# Mutating a nanobody against a RelE/ParE family toxin

The target is a bacterial type II toxin-antitoxin system RelE/ParE family toxin: MNYTIEYYSEEVRLEVDQLPMGMRVRYQHLVERMEIYGSNLGEPHTSPFGDGLFELRIKGSDGIARVFYCTLTGKRIVMLHSFIKKTQKTPSAERKKAETRMKEVKHGW

The starting nanobody, numbered sequentially along its chain: QLQLVESGGGLVQAGGSMRLSCAASRNEDEGKRGWHRQAPGKQRELVAKIIARLKIKADSVKGRFTISRDNTKNTVYLQMNSLKVEDTAVYYCAAKEHESEDEYWGQGTQVTVSS

The two are predicted to dock like this:
């Protein structure tokens, strides 16, 4: 029935846990909604990137935390990579890291 | 070098269960481990993999096979339940060490499922 939130690694889980407190509270609320409604909460909270890659956005006083995630069959949502940026444009390095991890999770060995 | 040794294969009746083990020569808590199989006349295919704690299985074995890791024994397991004749193959374990591009493969263990 509900969706499950999983993490690519312990490192990713710790990255989210180390967000500033206000962002962590908002992250938790958004994750609870994802567990009920699924991977696409809609703008401004989520943005699809194609091929099952999504970005979760968490507003805070010092910028926007961004969490890349993907989906697997069986209602599984996998958090791949997180970072904080004050700009609207996602740096290519951060996107590439998430895309590489998504490929490892969804395809091949 | 990382060395991988599979064990636990053999002959089993359809509907039966079997557990494969893959012992590694070094501990890799965050490393990637996987099981692949190759049936006669077919390409080798991924069966299941584990990345740290994230478990991913091929559609053909979902609900029947479970991958697990015991880092105290440097061992990865494949528990196979409800076995079918089409699961007959040589099963290989594979590894990539954390932050490495090198792949390591075991020599394989035969699993034969009889009707």
């Amino acid at each position: 029935m509900n969706y499950t939130i999983e993490y690519y690694s312990e490192e990713v889980r710790l990255e989210v846990d180390q967000l500033p407190m206000g962002m962590r509270v908002r992250y938790q609320h958004l994750v609870e909604r994802m567990e009920i409604y699924g991977s696409n909460l809609g703008e401004p909270h989520t943005s699809p990137f194609g091929d099952g890659l999504f970005e979760l956005r968490i507003k805070g006083s010092d910028g926007i935390a961004r969490v890349f995630y993907c989906t697997l069959t069986g209602k599984r949502i996998v958090m791949l990579h997180s970072f904080i940026k004050k700009t609207q444009k996602t740096p290519s390095a951060e996107r590439k890291k998430a895309e590489t991890r998504m490929k490892e999770v969804k395809h091949g060995w | 070098q990382l060395q991988l040794v599979e064990s636990g294969g053999g002959l089993v009746q359809a509907g039966g269960s079997m557990r494969l083990s893959c012992a590694a020569s070094r501990n890799e808590d965050e490393g990637k481990r996987g099981w692949h199989r190759q049936a006669p006349g077919k390409q080798r295919e991924l069966v299941a993999k584990i990345i740290a704690r994230l478990k991913i299985k091929a559609d053909s074995v979902k609900g029947r096979f479970t991958i697990s890791r015991d880092n105290t024994k440097n061992t990865v397991y494949l528990q196979m339940n409800s076995l079918k004749v089409e699961d007959t193959a040589v099963y290989y374990c594979a590894a990539k060490e954390h932050e490495s591009e090198d792949e390591y493969w075991g020599q394989g263990t035969q699993v034969t499922v009889s009707s």

All structures and binding outcomes here are computed predictions, and none has been measured in an experiment.

Step 1. By the model's reckoning, the G34->Y + A94->M + A95->M variant is a weaker binder than the starting design, which remains the current lead. Binder A94 rests against target W109, while G34 and A95 just graze it. The variant has no reliable placement on the target, perhaps because three larger side chains crowd the tryptophan.

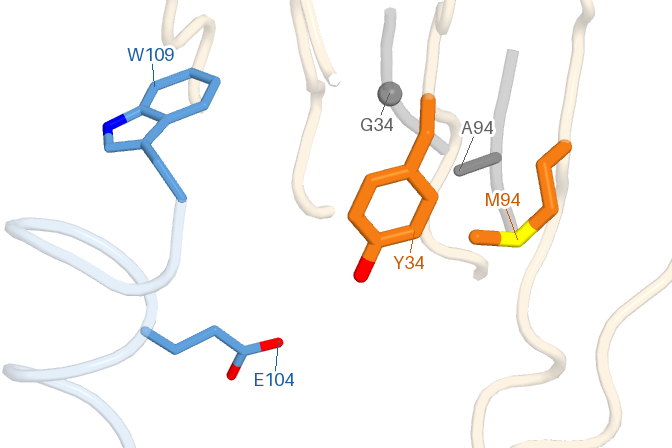
A94->M and G34->Y near target E104 and W109, with old side chains in gray, new ones in orange and target residues in blue. Throughout, dashed lines are the polar contacts of just the one model drawn; the description keeps to bonds found in a majority of the models.

Step 2. The K32->M + L54->V + K55->P + I56->F variant is predicted to associate less readily than the current lead. In the lead, K32 forms a salt bridge with target E104, the K55 backbone hydrogen-bonds to target R76, and L54 and I56 meet target V105. The variant's position is uncertain, so its contacts cannot explain the loss.

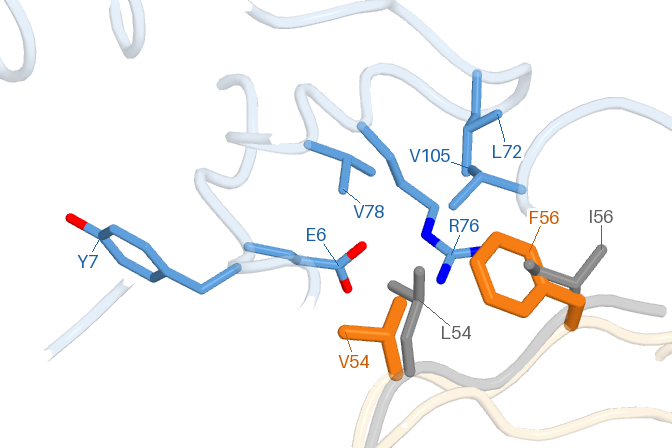
L54->V and I56->F beside target L72, V78 and V105.

Step 3. Swapping in L54->D + K55->P is expected to weaken binding. Binder L54 lies against target E6, V78 and V105, and the variant finds no convincing pose. Aspartate probably fits poorly beside two valines and another acid, although the proline may contribute.

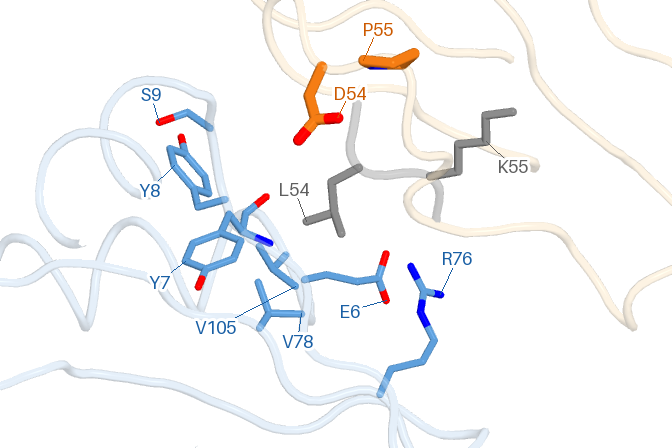
L54->D and K55->P laid onto the earlier pose, near target E6, R76, V78 and V105.

Step 4. When K32->M + L54->V is modeled, the complex is greatly stabilized, and this becomes the current lead. In CDR1, M32 gives up the salt bridge but still lies against target E104 and W109. In CDR2, V54 touches target Y8 and V105. Binder I56 loses target V105, and E30 approaches the like-charged target E11, but A52 gains contact with target Y8 and R53 forms a backbone-to-backbone hydrogen bond with it. Better seating of CDR2 may outweigh those costs.

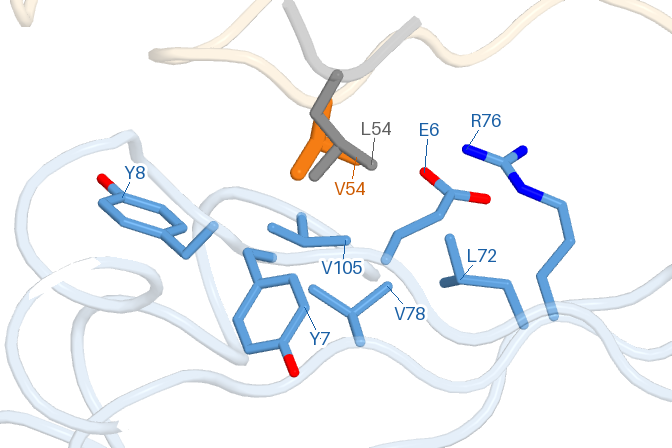
L54->V among target Y8, V78 and V105.

Step 5. The model rates I51->V + A52->E + I56->F a stronger binder, and all three mutations carry forward. V51 keeps target Y8, E104 and V105, E52 keeps target Y8 and S9, and position 56 trades target L72 for a glancing touch on R76. The benefit may be indirect: binder V54 now reaches target V78 and E30 no longer sits near target E11, though M32 loses target E104.

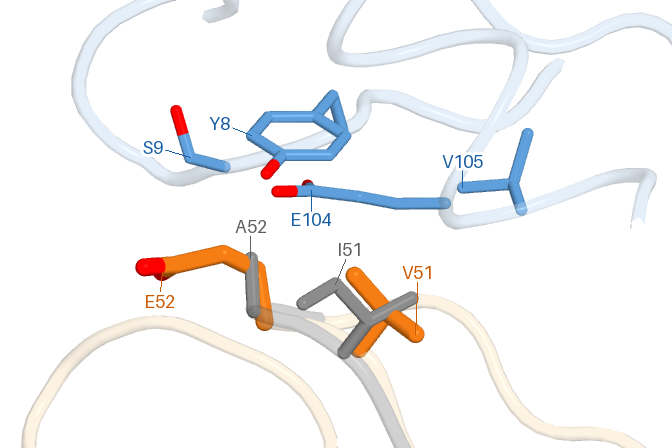
I51->V and A52->E with target Y8, S9, E104 and V105.

Step 6. With V54->Y + E103->L, the nanobody is predicted to associate far less readily than the current lead. V54 nestles against target V78 and V105, whereas binder E103 only brushes target W109. No dependable pose emerges. Tyrosine may be too bulky for the valine patch, but its effect is not isolated.

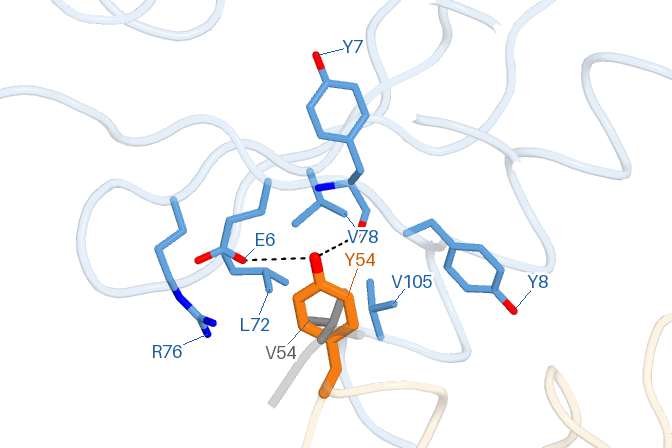
V54->Y near target Y8, V78 and V105.

Step 7. Introducing E30->R + G31->I + R33->Y + E52->G is expected to leave a much weaker binder. Binder positions 30 and 31 still make no lasting contact, and 33 still skims target W109. Glycine at 52 loses target S9 and most of the contact with Y8. That missing side chain is a plausible cause, even though binder H98 picks up target T100.

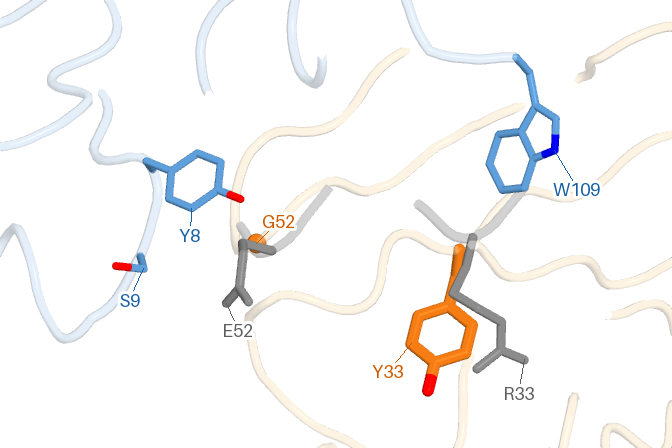
E52->G and R33->Y with target Y8, S9 and W109.

Step 8. Modeling V51->R + A94->W strongly destabilizes the complex. V51 sits among target Y8, E104 and V105, and A94 lies against target W109. The variant cannot be placed with confidence, which suggests that at least one site lacks room for so large a replacement.

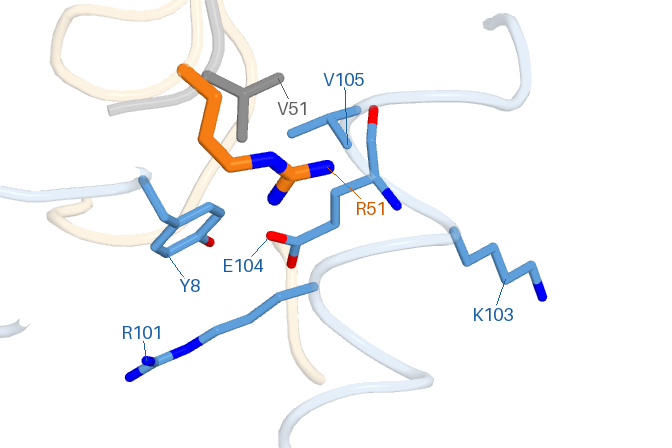
V51->R laid onto the earlier pose, among target Y8, E104 and V105.

Step 9. By the model's reckoning, G31->M + R33->L + R53->L + K96->Y binds more strongly, making it the current lead. L53 keeps the backbone bond to target Y8 and lies against Y8 and S9, shedding both a salt bridge to target E10 and a likely repulsion from target R13. In CDR3, Y96 contacts target H107 as well as W109. M31 and L33 add no contacts.

Elsewhere, binder E30 gains target Y8 and a salt bridge to R101, albeit near the acidic E104, and binder H98 loses its hydrogen bond to that glutamate. Broader packing on the target's rings may explain the improvement.

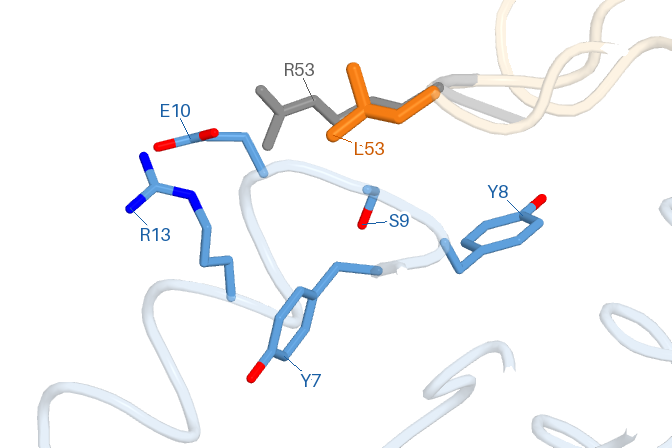
R53->L beside target Y8, S9, E10 and R13.

Step 10. The G34->Y + V51->I + Y96->T + E103->K variant is computed to associate far less readily than the current lead. It loses the Y96 ring that meets target H107 and W109, replaces the glutamate hydrogen-bonded to W109, and adds bulk at nearby binder position 34. With no trustworthy pose, disruption around the tryptophan is only an inference.

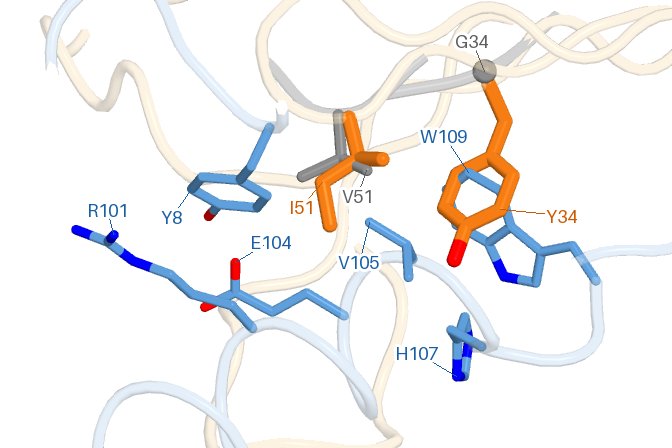
V51->I and G34->Y laid onto the earlier pose, near target Y8, V105 and W109.

Step 11. Swapping in E30->K + K55->P + E97->D + H98->F is predicted to weaken binding. K30 loses target Y8 and the salt bridge to R101, as one might expect from reversing the charge. P55 preserves the backbone bond to target R76, D97 stays out of contact, and F98 exchanges target K103 for H107. Binder M32 also loses target V105, while V51 and L53 stop packing against target Y8, suggesting a generally looser fit.

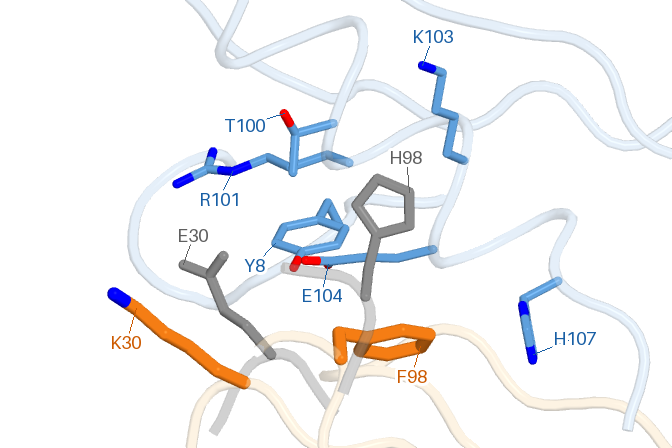
H98->F and E30->K near target Y8, R101, E104 and H107.

Step 12. When M32->I + K49->F + E52->M + H98->E is modeled, the complex is greatly destabilized. In the lead, K49 hydrogen-bonds to the target H107 backbone and, with M32, flanks target W109. The variant moves to another surface: I32 and F49 meet target V25 and H29, E98 forms a salt bridge with target R33, and M52 has no steady partner. These contacts apparently fail to make up for the original site.

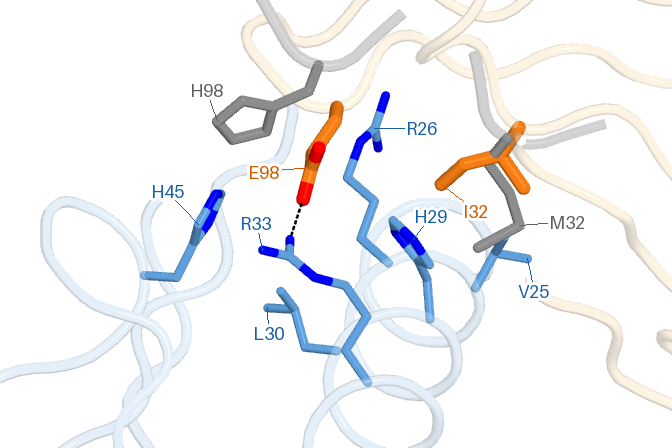
M32->I and H98->E, with the old binder laid onto the new pose, near target V25, H29, R33 and H45.

Step 13. The model judges L33->I + V51->I + L53->F + F56->Y a far weaker binder than the current lead. In that lead, V51 and L53 both touch target Y8, and F56 lies on target L72 and V105. The variant has no clear binding position. Added bulk, or a hydroxyl on a greasy patch, could be responsible, but the contacts do not settle it.

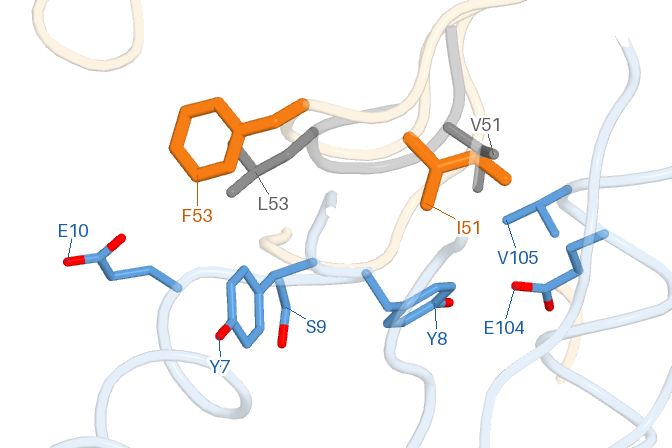
V51->I and L53->F around target Y8, S9 and V105.

Step 14. With E52->G + K55->P, the nanobody is expected to associate much less readily. P55 again keeps the backbone bond to target R76, but G52 loses target S9 and hardly reaches Y8. Binder V51 and L53 lose their packing against Y8 too, and M32 loses target V105. As in step 7, glycine may loosen CDR2, though proline could also distort it.

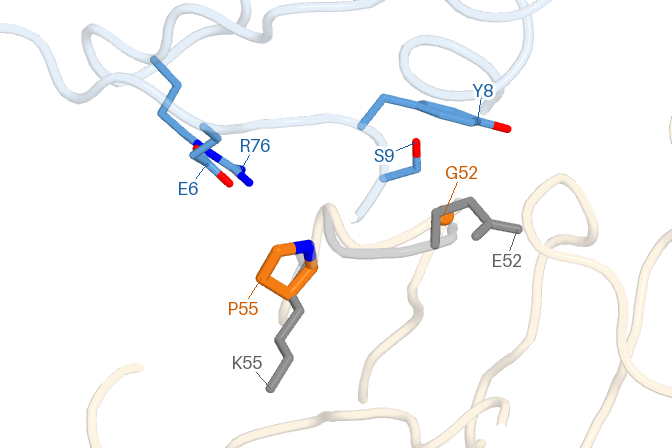
K55->P and E52->G with target Y8, S9 and R76.

Step 15. Introducing K49->N + V51->L + A94->S is predicted to leave a far weaker binder. K49 and A94 both lie against target W109, and V51 fits among target Y8, E104 and V105. The variant yields no credible pose. Asparagine and serine may give the tryptophan less nonpolar surface, and leucine may overfill position 51.

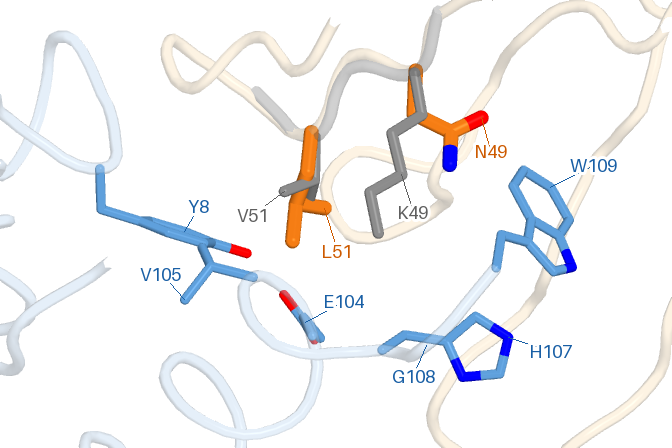
V51->L and K49->N laid onto the earlier pose, near target Y8, V105, H107 and W109.

Step 16. Modeling L33->I + F56->D + A94->L + Y96->F sharply destabilizes the complex. F56 covers target L72 and V105, while A94 and Y96 contact target W109 and L33 grazes it. The variant's placement is unresolved. A charge on the hydrophobic patch and crowding at position 94 are both plausible causes.

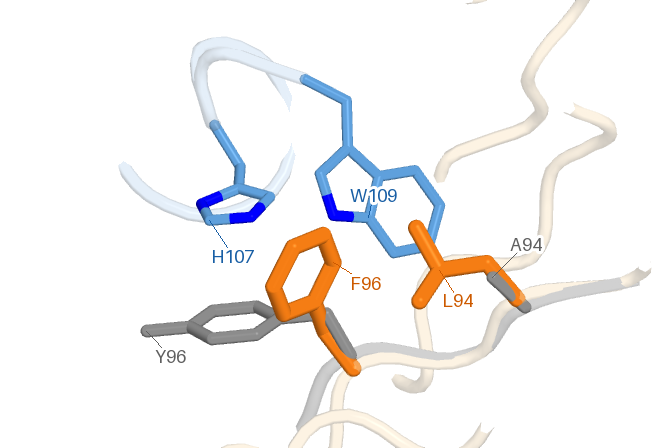
Y96->F and A94->L laid onto the earlier pose, beside target H107 and W109.

Step 17. By the model's reckoning, E30->H + E52->V + K55->W + F56->M binds far more weakly than the current lead. V52 retains target Y8 and S9, and W55 adds packing against target R76. However, H30 lacks the salt bridge to target R101, M56 and M32 lose target V105, and V51 loses target Y8. Together these losses probably outweigh the gain.

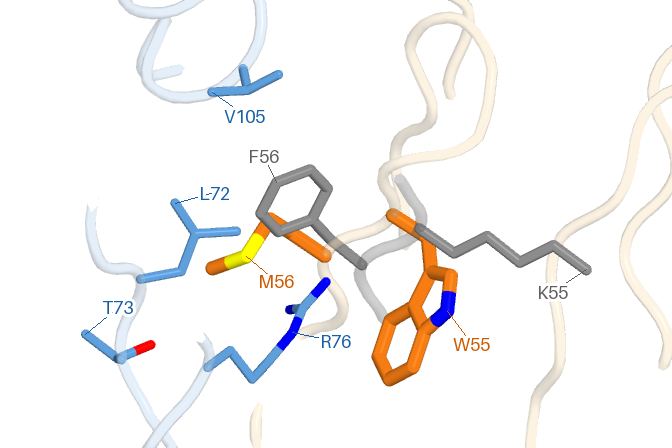
F56->M and K55->W near target L72, R76 and V105.

The best design comes from step 9, carries the mutations of steps 4, 5 and 9, and is predicted to bind far better than the start, with a confidently modeled interface: QLQLVESGGGLVQAGGSMRLSCAASRNEDEMMLGWHRQAPGKQRELVAKIVELVKFKADSVKGRFTISRDNTKNTVYLQMNSLKVEDTAVYYCAAYEHESEDEYWGQGTQVTVSS

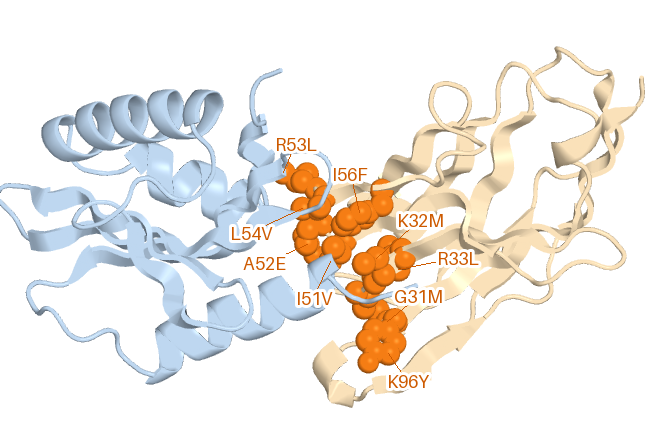
The whole final complex, with the target in pale blue, the binder in pale orange and side chains that differ from the start as orange spheres.

What does this target want from a binder? The predictions favor surrounding target W109 with binder M32, H36, L46, K49, a small A94 and an aromatic Y96. Hydrogen bonds from binder E103 to W109 and from K49 to the target H107 backbone complete that site.

Along CDR2, they favor compact valines at 51 and 54 against target V105, a side chain at 52 to meet target Y8 and S9, leucine at 53, and phenylalanine at 56 over target L72 and V105. The backbones of 53 and 55 bond to target Y8 and R76, respectively, and in CDR1 an acidic residue at 30 pairs with target R101.

The predictions disfavor variants with bulk at binder positions 34 or 94, large or charged residues at 51 or 54, glycine at 52, proline at 55, aspartate at 56, or replacements for E30 or K49. Each of those mutations came with others, so treat them as cautions about combinations rather than proven effects of single residues.